Minibinder variants against a nuclear transport factor 2 family protein

The target is a nuclear transport factor 2 family protein from Weeksellaceae.

Target sequence: MRRLNMFLLLLLPIFIFSQTNEEFSIFSQILTEKIEKSKKKIVLQKETYVLTSEKQKEFKYKYLKTNFKDLELETFNDFKNLNNKKFIFENKFDKKLNVTFIDNEEITALFKSHTAWEDFYKKYKNAIGIIEFSRIGFNKSKTQALLYYSKTSGFSNGHGNYIFLKKINGKWIKVLEVMAWIS

Starting binder: MPKTLRVKLVSPRETLDLEFDRDNLKAPTRVTPSSSDYPRDPLGRVPFTFENVTAEEQPLLKDAILREIRRRR

The predicted pose of the binder on its target:
Amino acid sequence: MRRLNMFLLLLLPIFIFSQTNEEFSIFSQILTEKIEKSKKKIVLQKETYVLTSEKQKEFKYKYLKTNFKDLELETFNDFKNLNNKKFIFENKFDKKLNVTFIDNEEITALFKSHTAWEDFYKKYKNAIGIIEFSRIGFNKSKTQALLYYSKTSGFSNGHGNYIFLKKINGKWIKVLEVMAWIS
Amino acid sequence: MPKTLRVKLVSPRETLDLEFDRDNLKAPTRVTPSSSDYPRDPLGRVPFTFENVTAEEQPLLKDAILREIRRRR
Repeated sequence: MRRLNMFLLLLLPIFIFSQTNEEFSIFSQILTEKIEKSKKKIVLQKETYVLTSEKQKEFKYKYLKTNFKDLELETFNDFKNLNNKKFIFENKFDKKLNVTFIDNEEITALFKSHTAWEDFYKKYKNAIGIIEFSRIGFNKSKTQALLYYSKTSGFSNGHGNYIFLKKINGKWIKVLEVMAWIS
Repeated sequence: MPKTLRVKLVSPRETLDLEFDRDNLKAPTRVTPSSSDYPRDPLGRVPFTFENVTAEEQPLLKDAILREIRRRR
């Protein structure tokens, strides 16, 4: 009798790649760089950035490579594949970074109102704005990393960038950013 | 290195091709519109891409890009 564990086989495909310690090392490094001298709250969007088909028409490997000359196709493909749908950020930040999450439901509700930013800063005192990250794409050797980062802090005050890093002497070093949008 | 830099700015209703002389990044030398069906963004985000622009030059184009965005609001 070969009764397949069909429920176990069906459960295997739902495993989504967890965020790694190396991703959190880079996220933490970027957040530390973005914090001003005074203690600031980080409000991070719980859902990760999605590289949609519309964005892929513009932000493809050929385009990013013009600024990131050492960018390997493998690194870009890993970034693209990890970000073809949203991922729910894991709560793995060191508490010293003062990270709080905001989800899409709350953002949608806030931004129905013309007072959205006033209401946001009333709830999230001393926040630098709303931060968004992607999943981080790596090459197999873990010597390159590619991610998306954005900060929005007002209706006409925000930016989003693609960030390329290299691992040099065991440390992740930001090589360049490519500006993707402003508001 | 080419003397002409380009910025493709995508906003609701139109896409703008901004041409710059590398010697003057404060104002474009040509602005060419075309139609766009890009959706409106509640956060006011306006995407753009660069052609022949170095990483060091990108922030120098920010004010010109912002000016075109504000002109379109």

Every structure and outcome here comes from computational prediction, with nothing measured in a lab.

Candidate 1. Against the target, F50Y/I65M/R73M is predicted to perform on par with the baseline, the best design so far, which remains the starting binder. On the binder's fourth strand, F50 rests against target M179 and makes a backbone hydrogen bond to Y63, whereas Y50 leans on target V178. In the binder's helix, M65 keeps the contact with target I182, while M73 gives up a hydrogen bond to target S156. New contacts elsewhere may offset the losses.

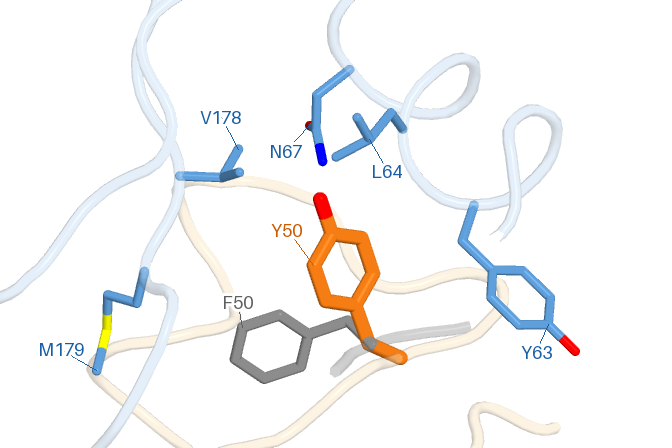
F50Y near target Y63, V178 and M179, with the old side chain gray, the new one orange and target residues blue. Only one of the repeated predictions is pictured each time, with dashes for its possible hydrogen bonds; some don't hold up in repeat predictions, and the text doesn't count them.

Candidate 2. The predicted effect of D37S/I69L on binding is strongly unfavorable. Binder D37 is a loop residue with no consistent target contact, while I69 sits in the helix against target I182. The variant cannot be placed reliably on the target. Leucine's different branching may spoil the fit, but the loop replacement could also be responsible.

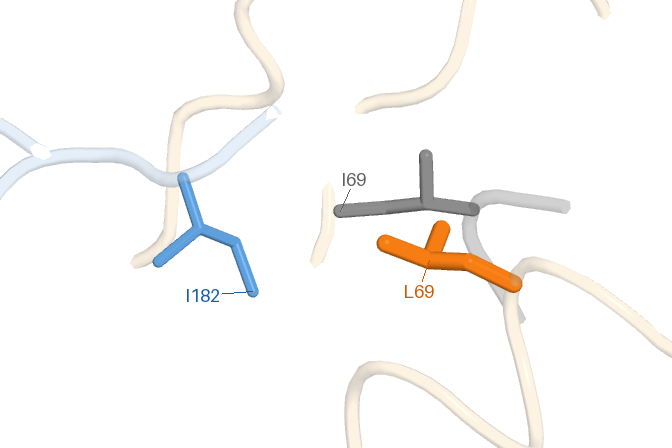
I69L beside target I182.

Candidate 3. For F48E, the computed binding outlook is strongly negative. Binder F48 nestles against target M179, W181 and I182 while its backbone pairs with A180, strand to strand. With glutamate, no dependable complex emerges, probably because burying a charge among these nonpolar side chains is costly.

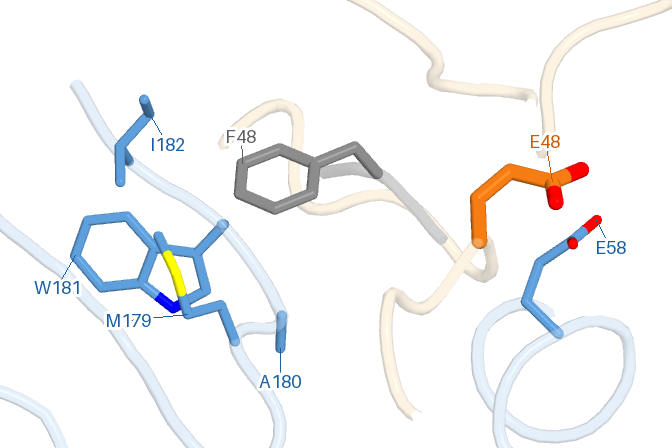
F48E with target E58, M179, A180, W181 and I182.

Candidate 4. Should K8R/G44D/P59I be made, recognition of the target is expected to deteriorate sharply. K8, on the binder's first strand, forms a salt bridge with target E58. Binder loop residue G44 only grazes target I182 and S183, and P59 in the binder's helix grazes target M179. The variant has no convincing placement. Replacing glycine and proline can alter backbone shape, but the three effects cannot be separated here.

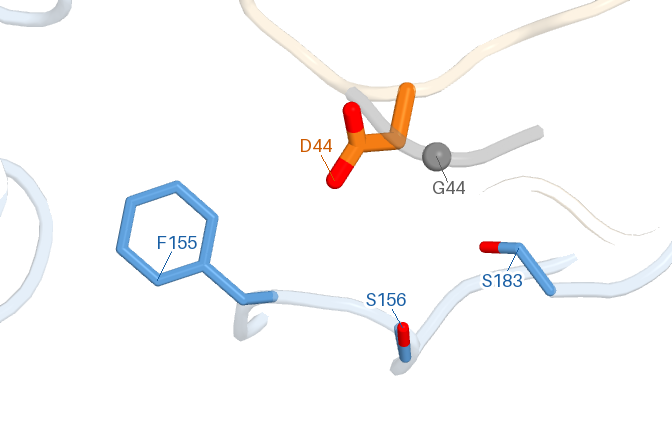
G44D near target F155, S156 and S183.

Candidate 5. Against the target, I69Y/R73Y makes for a much worse predicted binder. In the baseline, binder I69 touches target I182 and binder R73 hydrogen-bonds to target S156. Two bulky rings may be hard to accommodate at this end of the helix, though the modelled complex is too uncertain to show it.

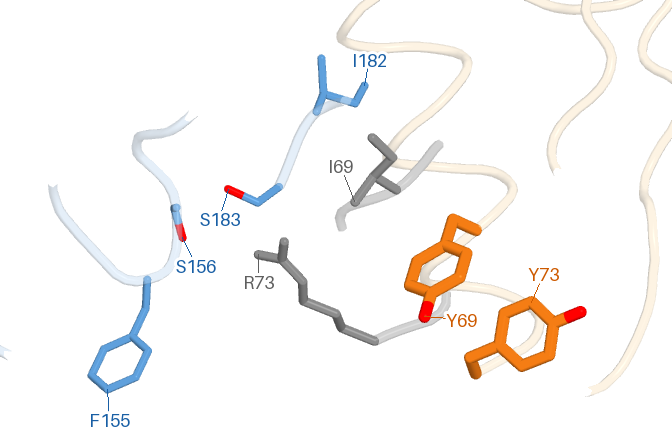
I69Y/R73Y with target F155, S156, I182 and S183.

Candidate 6. The R45A/F48D/F50I change is predicted to hurt binding badly. It removes the binder loop side chain lying against target W181 and both strand phenylalanines that meet target M179, and no reliable arrangement remains. Aspartate at 48 plausibly shares glutamate's problem, although the other replacements may contribute.

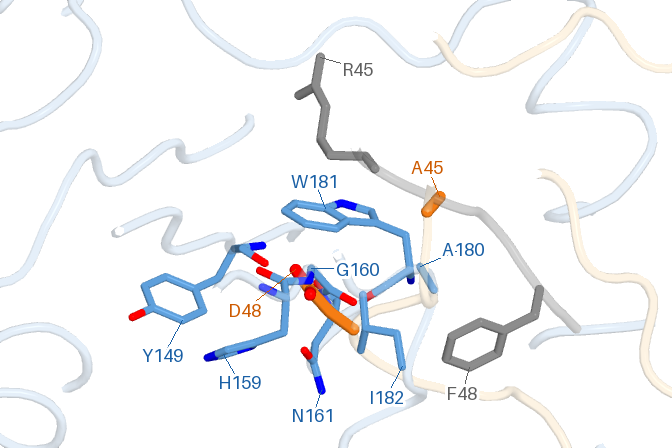
F48D and R45A near target H159, A180, W181 and I182.

Candidate 7. Against the target, I65L/L66R is predicted to perform better than the baseline. Both helix positions start out against target I182. L65 now only brushes it, while R66 keeps that contact and adds hydrogen bonds to the backbone of target G158 and S183. Arginine's long nonpolar stem and hydrogen-bonding tip could explain the gain, though neither replacement is tested alone. Both carry forward into the new baseline.

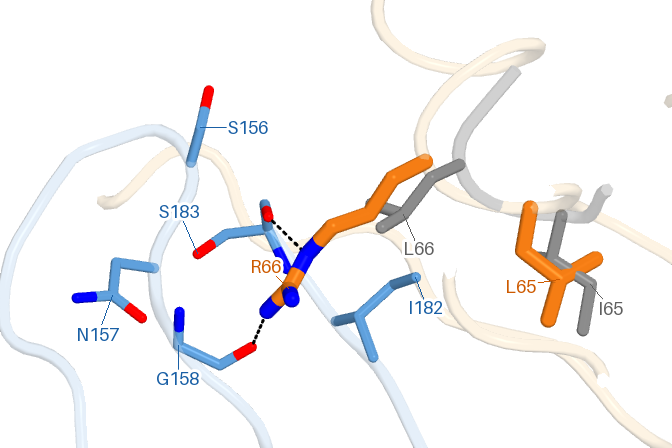
L66R and I65L with target G158, I182 and S183.

Candidate 8. The computed effect of V53T/A55F/L65W on binding is very unfavorable. In the binder, loop residue T53 gains a backbone hydrogen bond to target N67, and helix residue F55 reaches target V178 as well as L176, but W65 finds no lasting partner. The binder shifts, and its V46 loses backbone pairing with target I182. The added bulk may push the strand out of place.

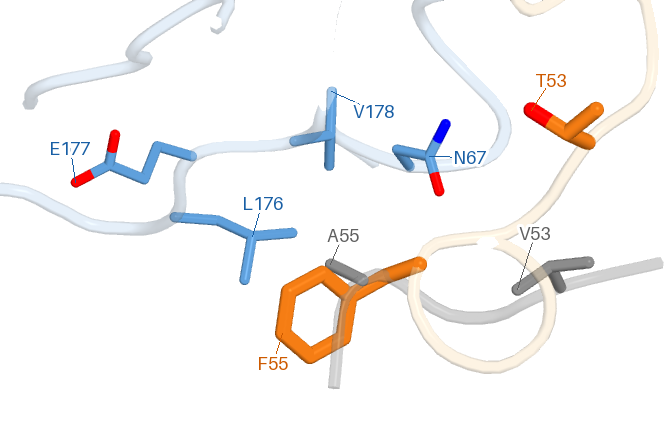
A55F and V53T near target N67, L176, E177 and V178.

Candidate 9. The modelled binding outlook for L43H/V46I/T49I is strongly negative. Binder H43 still meets target F111, as leucine does. On the strand, however, I46 loses the backbone bond to target I182, and I49 abandons threonine's contacts with target E58, F59 and Y63. Binder F48 switches its backbone partner from target A180 to I182, suggesting that the strand slips into a poorer alignment.

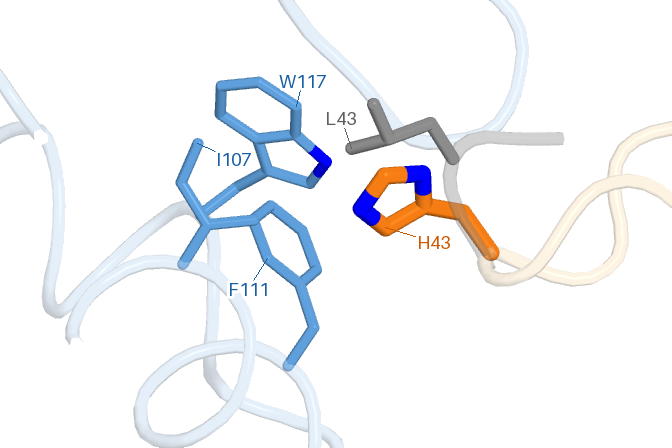
L43H beside target I107, F111 and W117.

Candidate 10. With K62A, recognition of the target is expected to deteriorate greatly. This helix lysine only skims target M179 and I182, and alanine settles more closely against both. Meanwhile, binder F48 loses its packing against target A180 and W181, and binder T49 loses target E58. A closer helix may come at the strand's expense while the large F48 is present.

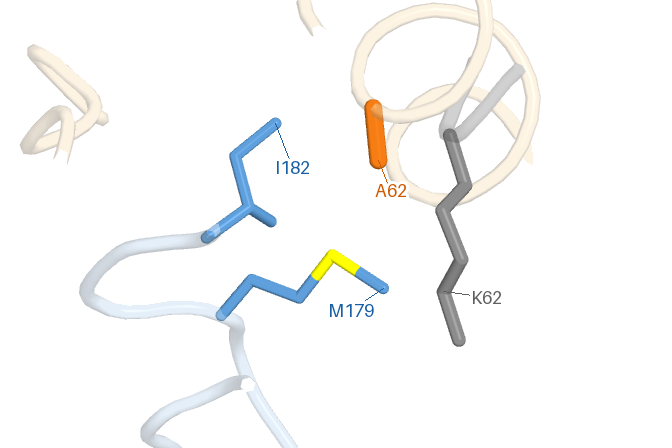
K62A with target M179 and I182.

Candidate 11. P59I makes for a far worse predicted binder. The helix proline lightly touches target M179, while isoleucine makes no stable contact. Binder T49 and F50 both lose their hold on target Y63, although binder R45 gains a salt bridge to target E132. The local contacts explain little, so proline may matter by shaping the helix.

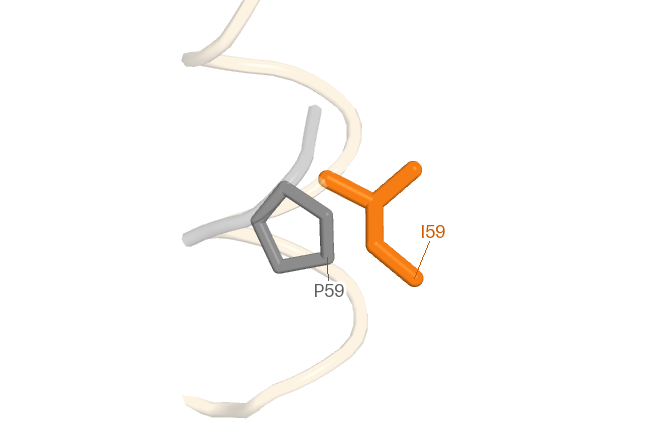
P59I, with no target residue close enough to be drawn.

Candidate 12. The R45W change is predicted to help binding. The loop arginine lies against target W181, whereas W45 pairs its backbone with target I182. The binder repositions: its P39 meets target E58, and its D41 contacts target W181 and forms a salt bridge with K55. Several contacts disappear, including binder L43 with target F111 and binder V46 with target I182. The gain seems to reflect this whole rearrangement, and W45 joins the baseline.

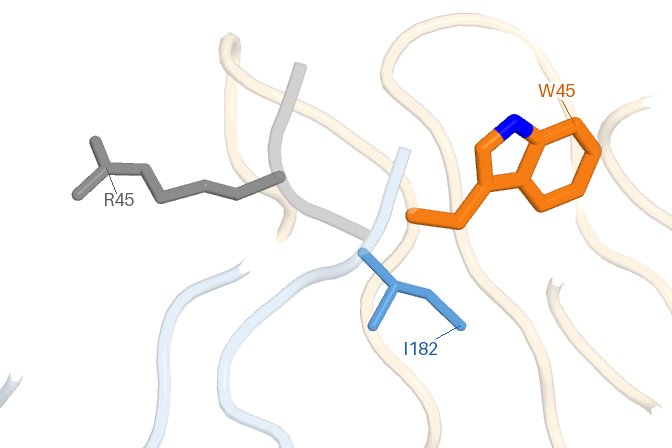
R45W beside target I182.

Candidate 13. Against the target, L43A/F48I/Q58Y is predicted to perform far worse than the baseline. Binder A43 retains leucine's current contact with target W181. In the helix, Y58 trades target L176 for E177, V178 and M179, plus a hydrogen bond to N161. But binder I48 loses phenylalanine's contact with target Y63, and binder K62 leaves target I182. Tyrosine's new contacts apparently cannot compensate.

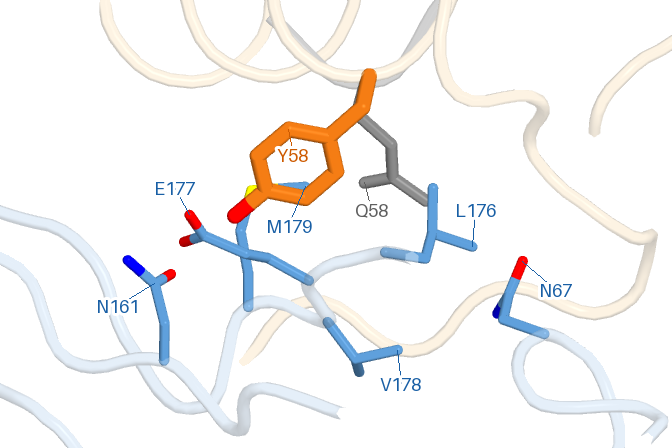
Q58Y among target N161, L176, E177, V178 and M179.

Candidate 14. The predicted effect of F48V on binding is strongly unfavorable. In this baseline, binder F48 rests against target Y63, and valine holds no consistent contact, perhaps because it is too short to reach in this arrangement. Hydrogen bonds from binder T49 and V53 to target N67 also disappear.

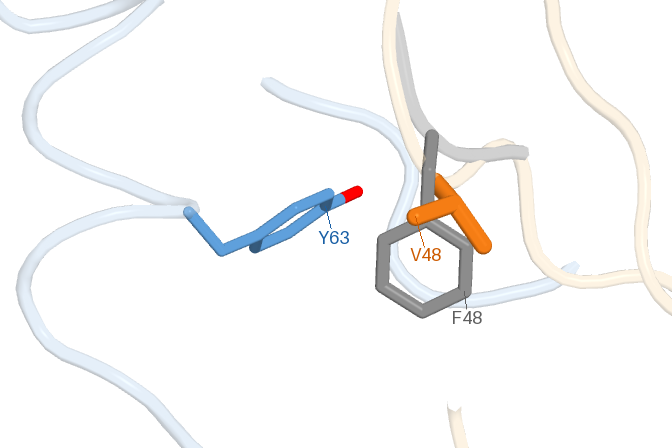
F48V beside target Y63.

Candidate 15. For L43W/P47W/F48L, the computed binding outlook is very poor. In the baseline, binder L43, P47 and F48 lie against target W181, M179 and Y63, respectively. The variant yields no trustworthy complex. All three side chains remain hydrophobic, which suggests that size and shape matter along this loop and strand.

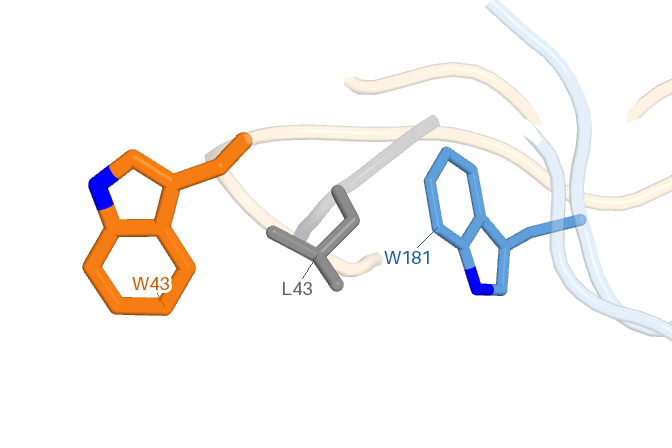
L43W near target W181.

Candidate 16. Should R40K/I69A be made, recognition is expected to fall off steeply. Binder R40, in a loop, only brushes target K55, while binder I69 presses against target I182. The variant's position is unresolved. Lysine preserves the charge, so trimming the helix's nonpolar contact is the likelier cause, though it is not isolated.

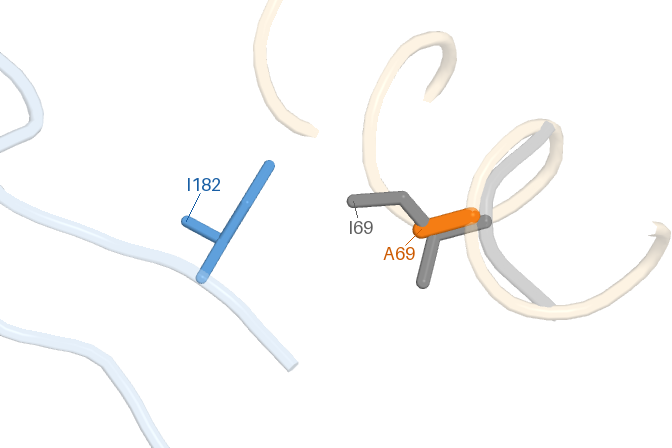
I69A beside target I182.

Candidate 17. Against the target, W45R/F48V/K62A makes for a better predicted binder. The earlier arrangement returns, with binder L43 on target F111 and binder V46 taking over the backbone bond to target I182 from W45. Binder R45 lies against target W181 and forms a salt bridge with E132. Position 48 moves from target Y63 to M179, A180 and W181, while A62 gives up lysine's contacts with target H159 and M179 and only grazes I182. F48V and K62A each fare badly alone, yet this sequence differs from candidate 10 only by F48V. Valine therefore appears to suit the site when R45 and A62 accompany it. This becomes the baseline.

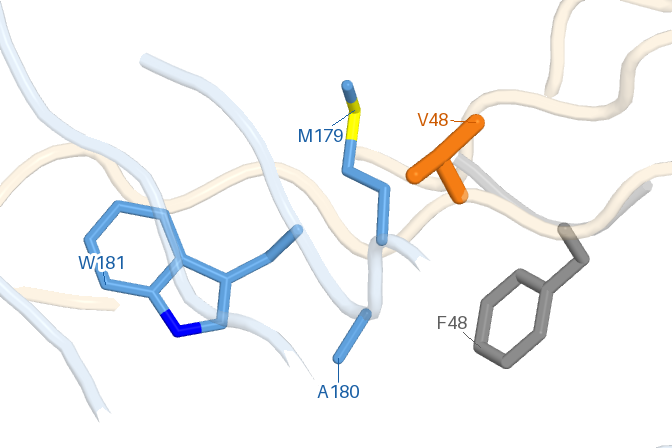
F48V with target M179, A180 and W181.

Candidate 18. The R66W/I69E change is predicted to hurt binding severely. Binder W66 loses arginine's hydrogen bonds to the backbone of target G158 and S183 and merely skims the surface. E69 loses isoleucine's light contact with target I182. A rigid ring probably cannot match arginine's reach, and a charge is an unlikely partner for that nonpolar target residue.

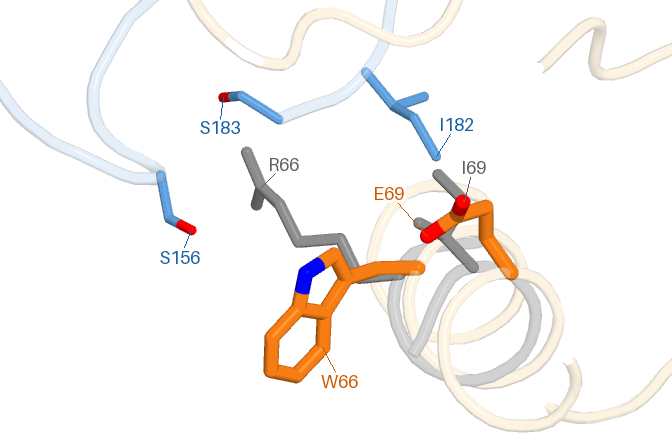
R66W/I69E near target S156, I182 and S183.

The best design overall is candidate 17, which carries F48V/K62A/I65L/L66R relative to the start. It is predicted to bind far better than the starting binder, and its interface is modelled with confidence.

Final sequence: MPKTLRVKLVSPRETLDLEFDRDNLKAPTRVTPSSSDYPRDPLGRVPVTFENVTAEEQPLLADALRREIRRRR

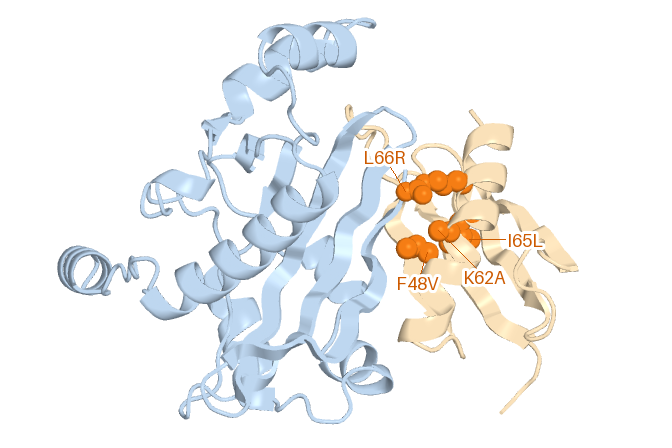
The whole final complex, with the target pale blue, the binder pale orange and side chains that differ from the start as orange spheres.

The predictions favor a binder that lays a strand alongside target residues 179 to 182, with binder V46 and V48 pairing their backbones with target I182 and A180. Position 48 needs a nonpolar side chain sized to its surroundings: valine alongside binder R45 and A62, but phenylalanine alongside W45 and K62. Binder T49 and F50 extend the interface over target E58, F59, Y63 and M179.

In the best design's loop, leucine at 43 covers target F111, and arginine at 45 reaches both target W181 and E132. Along the helix, a small A55 fits against target N67 and L176, and a polar Q58 bonds to the backbone of target M179. Binder L65 and R66 cover target I182, with the arginine also donating hydrogen bonds to the nearby target backbone.

The predictions argue against acidic residues at binder position 48, replacing P59 with isoleucine, and making F48V or K62A in isolation. They also favor keeping binder I69 and avoiding extra aromatic bulk on the helix, although that evidence comes only from combined replacements. Above all, they discourage adding a local contact at the cost of the strand's fit against the target.